A leucine, flanked on its helix by a glutamate and a lysine, marks the site considered here on the bacterial flagellar protein FliJ.

Target sequence: MSKPFEFQLEKVLEYREQLEEQAKGALALAKAARETQAARVTALEEQLRKHLLTENTSHSSANDMWLWRQYKDALTQDLSVERVNLNTLELKLQRCRTEAVERSKEKKLLEKLKATQAKKHHDEENARQEKENDEMATLRYKSQNF

Starting minibinder, 66 residues long: DDDDDDEKEELFKLLMKILFELKKSGDGDPKMIMAVIRILMEFYPDKVDSKLIKKMYKKLKKIINQ

Here is the predicted structure of the unmutated complex.
Amino acid sequence: MSKPFEFQLEKVLEYREQLEEQAKGALALAKAARETQAARVTALEEQLRKHLLTENTSHSSANDMWLWRQYKDALTQDLSVERVNLNTLELKLQRCRTEAVERSKEKKLLEKLKATQAKKHHDEENARQEKENDEMATLRYKSQNF
Amino acid sequence: DDDDDDEKEELFKLLMKILFELKKSGDGDPKMIMAVIRILMEFYPDKVDSKLIKKMYKKLKKIINQ
């Protein structure tokens, strides 16, 4: 009866699988956060663009020109803040990507080590079985033909 | 082959990282630490400091056999 293969580092591999899943989860959350913030920036860019288009049509008095400028400046300030926030989320996303790639690589290296040791075990068991088969064939030949 | 050498080097770095993590935790299973050391000694005999690694191996083997 051949001995079943047991990977000595199985618990290490299971932990690395958990780390990979955690990194993938963090990456998904970072992607969603960045996409939500990108949509906020795009909405502000559109609001500013539309406001700039009204410059030539709404300046019937000095007060109207002043109010137009105040709203333009407010949108520009909000956009500046939201762009800084987007850049922060981009940096976090980059860190999450790097971590997910590293965790996936670590898991795959251990999977390849496990496969290598499983193959070594299989080859050792096949060699032992072939020796047993040859010995039994020799014994049957001697008893039947001589 | 260059790809096999790169993977072998990366596996060495990972095994050393795992060994360090197991030692640092204080809860590291001595059998797991010994398994990592045996793999390092078998596949990377030229890269490991054999004096330190052999000392750790003998200490862990004594603990496990008690």

All structures and binding changes here are computed predictions, not measurements. The binder meets that leucine, target Leu109, and its surroundings with helices 1 and 2. Each variant is built on the current lead, initially the starting design. Residues belong to the binder unless marked as the target's.

Problem: Is predicted binding preserved, improved, or reduced following E7A+L11I+K17I?

Solution: Reduced. On helix 1, Ile11 keeps the contacts with target Leu109 and Leu113, but Ala7 and Ile17 lose salt bridges to target Lys112 and Glu106, respectively. Those losses may outweigh a new bridge from Asp4 to target Lys112.

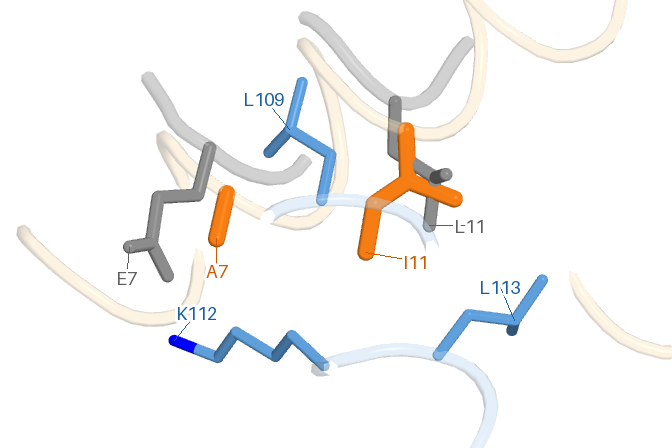
L11I and E7A, with old side chains gray, new ones orange, and target Leu109, Lys112 and Leu113 blue. In every panel, a dashed line is a polar contact in that particular model; only those that persist from model to model count as bonds in the text.

Problem: Is the L14M+E21I variant predicted to outperform the current lead?

Solution: No, it underperforms badly, with no reliable placement on FliJ. In the lead, Leu14 on helix 1 nestles against target Glu106, Leu109 and Leu110, while Glu21 pairs with target Arg16. Flexible methionine may fit less snugly, though the two substitutions cannot be separated.

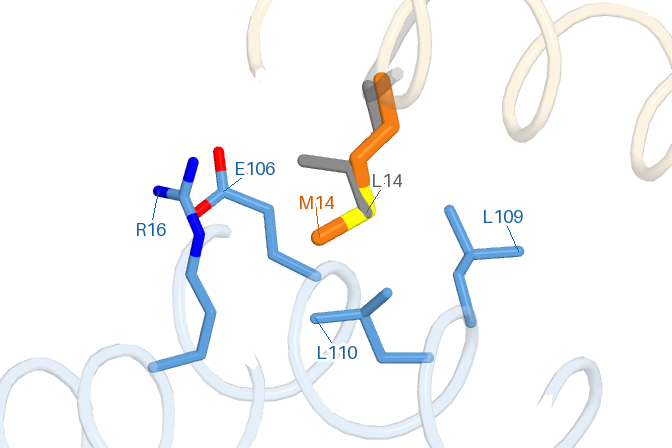
L14M beside target Arg16, Glu106, Leu109 and Leu110.

Problem: Does modelled binding survive K17R+M32W+E42Y intact?

Solution: No, it weakens. Arg17 retains the bridge to target Glu106. On helix 2, Trp32 meets target Lys11 instead of Leu9 and Val12, and Tyr42 rests against target Lys120 without the former charge pairing. Either loss could matter, despite new contact between Phe43 and target Thr116.

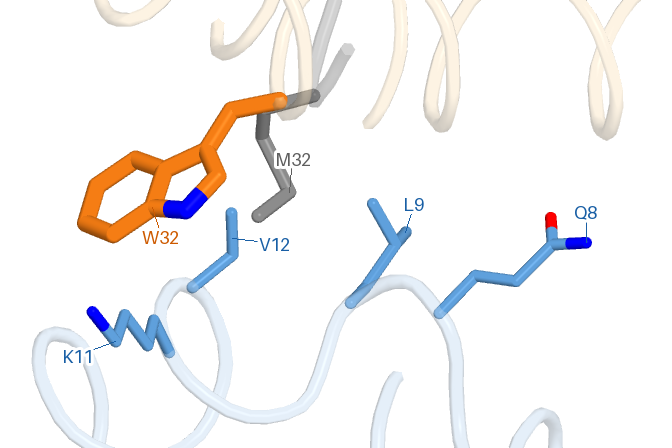
M32W beside target Gln8, Leu9, Lys11 and Val12.

Problem: Does E10F+L14Q preserve, improve, or reduce predicted binding?

Solution: It reduces it sharply, leaving the complex uncertain. Both original residues lie against target Leu109. Putting polar glutamine into the largely hydrophobic seat of Leu14 is a plausible cause, although Phe10 may contribute.

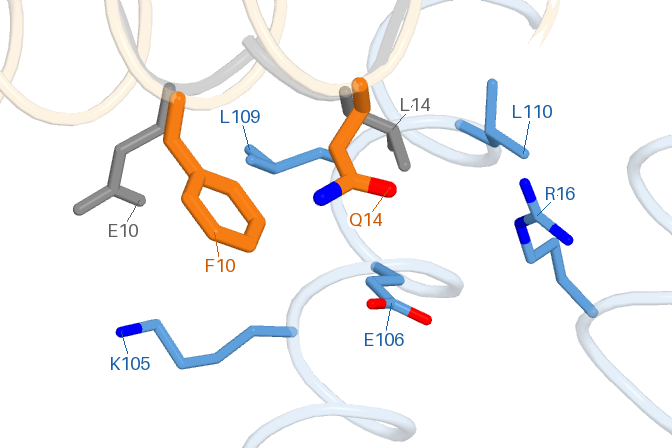
L14Q and E10F near target Glu106, Leu109 and Leu110.

Problem: Is E10Q+L15W+E21D expected to bind better than the current lead?

Solution: No, far worse, and no dependable arrangement emerges. In the lead, Glu10 contacts target Leu109, Glu21 bridges to target Arg16, and Leu15 only grazes target Leu9 and Leu113. Bulky tryptophan might disturb the packing of helix 1, but the cause is unresolved.

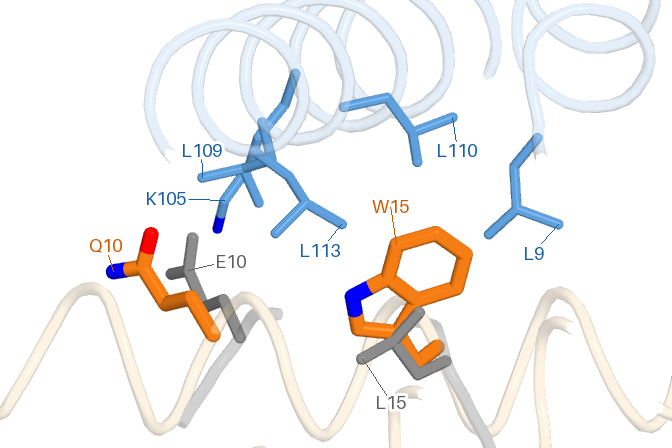
L15W and E10Q near target Leu9, Leu109 and Leu113.

Problem: Does predicted binding come through E7L+I18V intact?

Solution: No, it weakens. Leu7 still touches target Lys112 but cannot form a salt bridge. Ile18 on helix 1 spans target Val12 and Leu110, whereas the shorter valine reaches only the former. Both charge and reach may count.

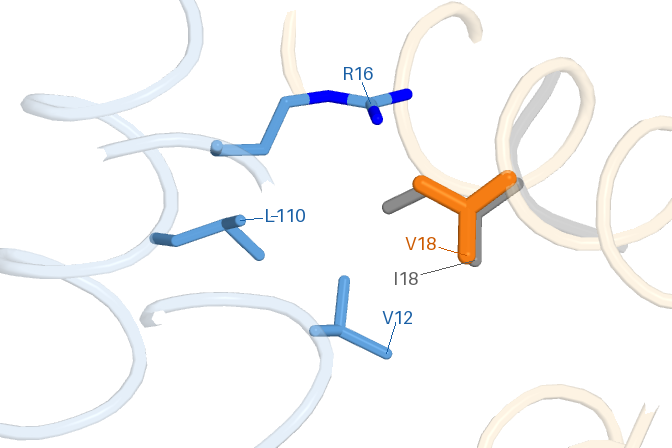
I18V beside target Val12, Arg16 and Leu110.

Problem: Is computed binding preserved, improved, or reduced following L11V+E21W+M32Y?

Solution: Greatly reduced, with no trustworthy pose to inspect. The variant shortens Leu11, which contacts target Leu109 and Leu113, removes the charge facing target Arg16, and puts a ring beside target Leu9 and Val12. Poorer hydrophobic fit is one possible explanation.

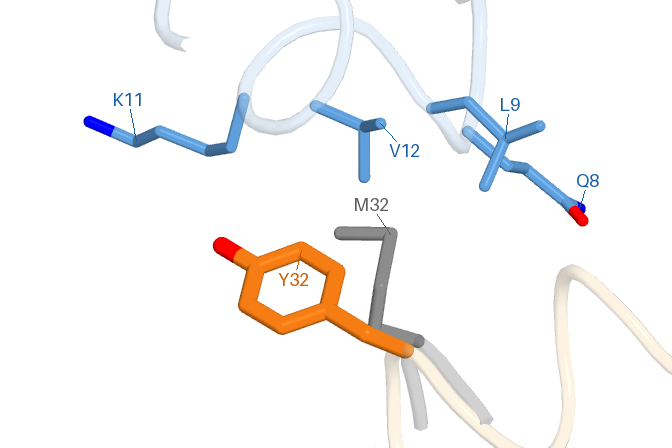
M32Y beside target Gln8, Leu9, Lys11 and Val12.

Problem: Does E10A+L14G outperform the current lead in predicted binding?

Solution: No, it falls far behind, and its position becomes uncertain. Both substitutions trim side chains that cover target Leu109. Glycine leaves nothing to fill the space of Leu14 and may also loosen the helix.

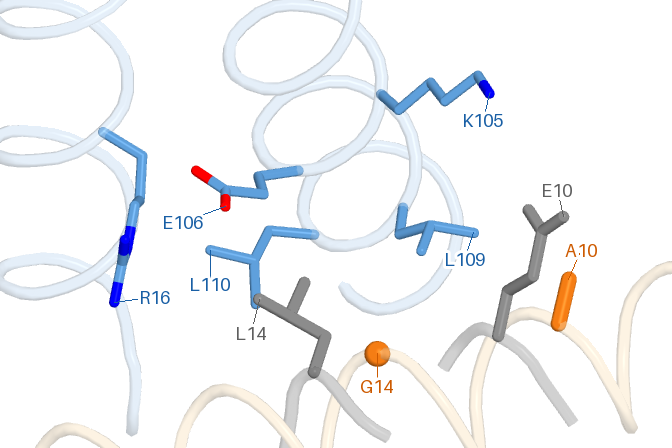
L14G and E10A near target Glu106, Leu109 and Leu110.

Problem: Does modelled binding survive E7I+L15A+V36I intact?

Solution: No, it weakens severely, and the binder finds no convincing position. Glu7 gives up the charge that pairs with target Lys112, Leu15 shrinks, and Val36 on helix 2 grows where it meets target Leu9. Any of these could contribute.

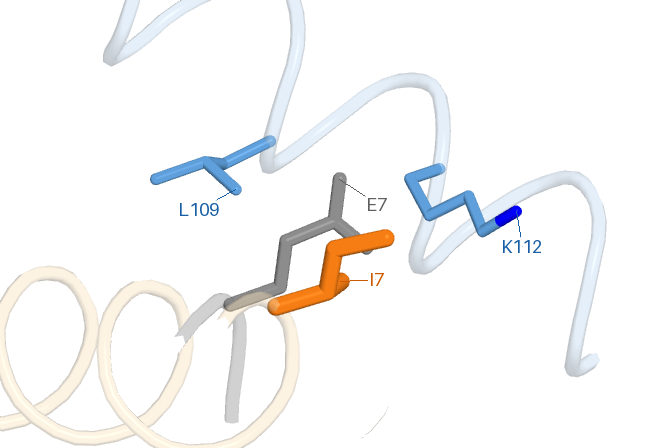
E7I beside target Leu109 and Lys112.

Problem: Is predicted binding preserved, improved, or reduced after L14A+K17Y+R38K?

Solution: Much reduced, without a well-defined complex. Alanine probably cannot cover target Leu109 and Leu110 as Leu14 does, and tyrosine lacks the charge that pairs Lys17 with target Glu106. Arg38 only brushes target Gln8, so its conservative replacement seems a less likely cause.

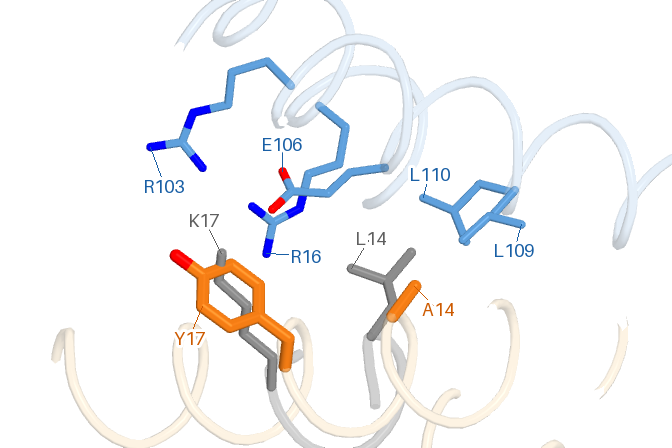
L14A and K17Y near target Arg103, Glu106, Leu109 and Leu110.

Problem: Is the L22Y+M32I+F43Y variant predicted to outperform the current lead?

Solution: Yes, and it becomes the current lead. Leu22 on helix 1 has no lasting target contact, but Tyr22 reaches target Val12. Ile32 stays against that valine while losing target Leu9. Phe43 skims target Gln117, and Tyr43 adds faint contact with target Leu113 and Thr116. Extra cover over the valine may help, but no substitution is isolated.

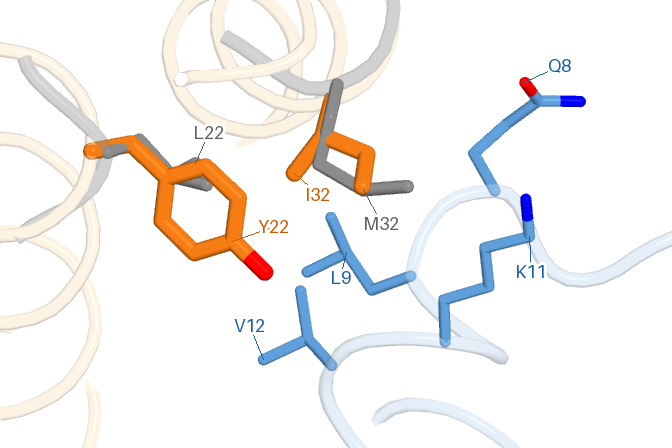
M32I and L22Y near target Gln8, Leu9, Lys11 and Val12.

Problem: Does computed binding survive D3F+L60T intact?

Solution: Yes, and it improves, so both substitutions join the current lead. In the N-terminal loop, Asp3 has no steady partner, whereas Phe3 lies against target Lys112 and Leu113. Position 60 on helix 3 stays off the interface. Burial of the ring is the likelier explanation, though Thr60 could act indirectly.

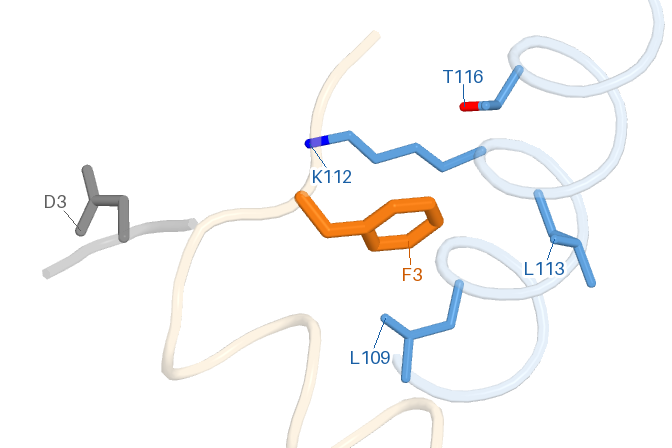
D3F near target Leu109, Lys112, Leu113 and Thr116, with the old binder laid onto the new pose.

Problem: Does D6E+E10A preserve, improve, or reduce predicted binding?

Solution: It roughly preserves it, and the lead stands. Position 6 on helix 1 engages FliJ with neither acid. Glu10 now only grazes target Leu109, and Ala10 sits against it. This tolerance suggests that L14G drives the earlier loss with E10A+L14G.

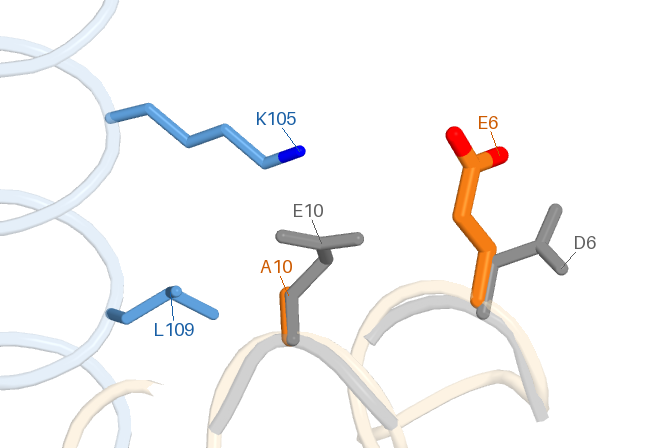
E10A and D6E with target Lys105 and Leu109.

Problem: Is F20A+I53F expected to outperform the current lead at binding?

Solution: No, they perform alike, and neither substitution is kept. Position 20 on helix 1 and position 53 on helix 3 lack persistent target contacts before and after, which probably explains the tolerance.

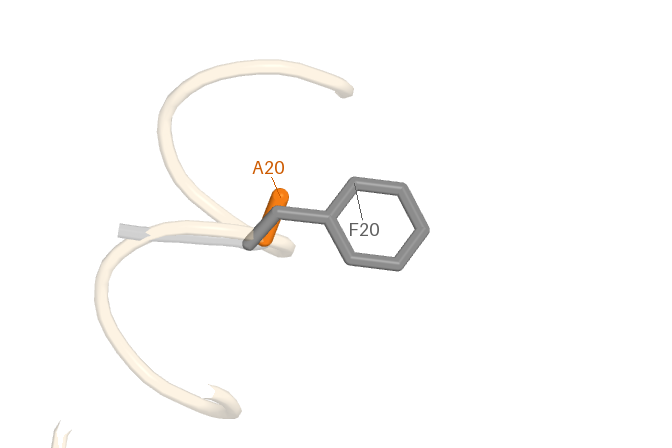
F20A, with no target residue close enough to draw.

Problem: Does predicted binding survive E10A+D29G+K59E intact?

Solution: Yes, essentially intact, leaving the lead unchanged. Ala10 again settles against target Leu109, while loop position 29 and helix 3 position 59 remain outside the interface.

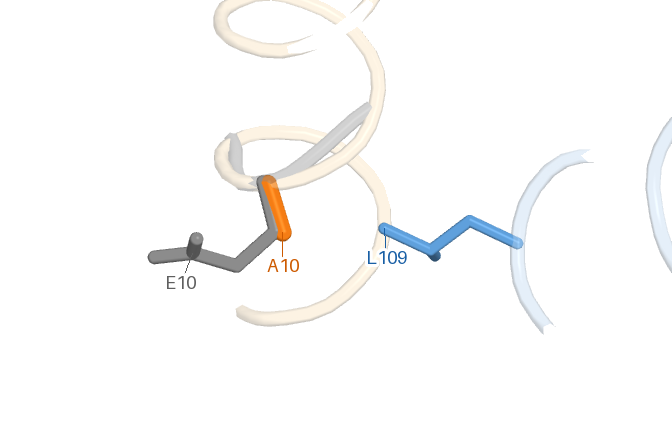
E10A beside target Leu109.

Problem: Is modelled binding preserved, improved, or reduced following D2Q+E21Y+E42D?

Solution: About preserved, so the lead stays. Gln2 in the loop keeps a hydrogen bond to target Lys112, presumably because it involves the backbone. Tyr21 loses the bridge to target Arg16 and brushes target Tyr15, while Asp42 scarcely reaches target Lys120. Both salt bridges appear dispensable in this setting.

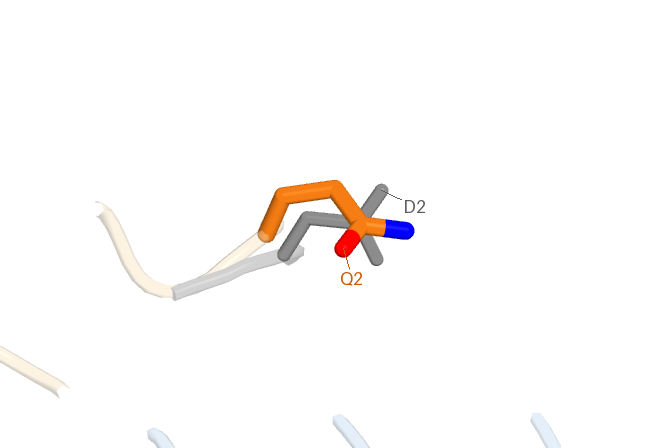
D2Q, with no target residue near enough to show.

Problem: Is the Y22F+V36W variant predicted to outperform the current lead?

Solution: No, it underperforms. Phe22 still contacts target Val12, Trp36 still contacts target Leu9, and Ile18 gains contact with target Arg16. The contacts do not explain the decline, which could reflect the missing hydroxyl or the added bulk.

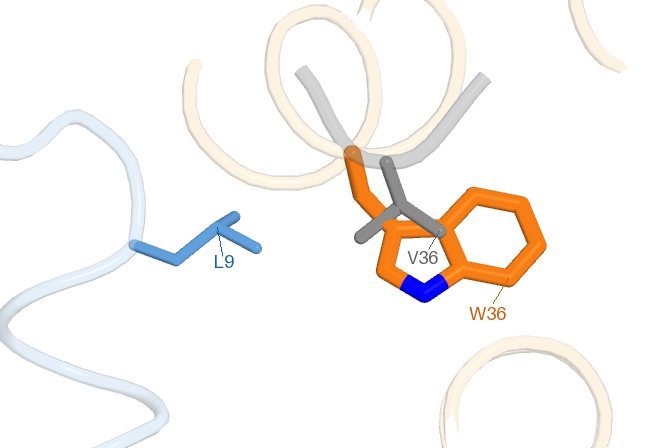
V36W beside target Leu9.

The best design carries D3F+L22Y+M32I+F43Y+L60T. Its interface is confidently modelled, and its predicted binding is far better than at the start.

Final sequence: DDFDDDEKEELFKLLMKILFEYKKSGDGDPKIIMAVIRILMEYYPDKVDSKLIKKMYKKTKKIINQ

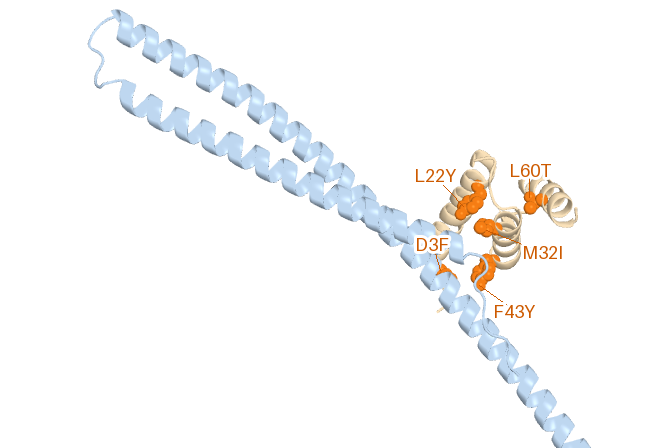
The final complex, with FliJ pale blue, the binder pale orange, and side chains that differ from the start as orange spheres.

The predictions favor a binder that covers target Leu9, Val12, Leu109, Leu110 and Leu113 with medium-sized aliphatic side chains: Leu11, Leu14 and Ile18 on helix 1, and Ile32, Val36 and Ile39 on helix 2. They also favor the aromatic rings of Phe3, Tyr22 and Tyr43 around that core, though each arrives with other substitutions. An acid at position 7 facing target Lys112 and a base at position 17 facing target Glu106 look worth keeping, while positions 10, 21 and 42 tolerate some change.

The predictions disfavor variants that replace Leu14 or Leu15, shorten Leu11 or Ile18, neutralize position 7 or 17, or put large rings at position 32 or 36, although each warning rests on combined substitutions.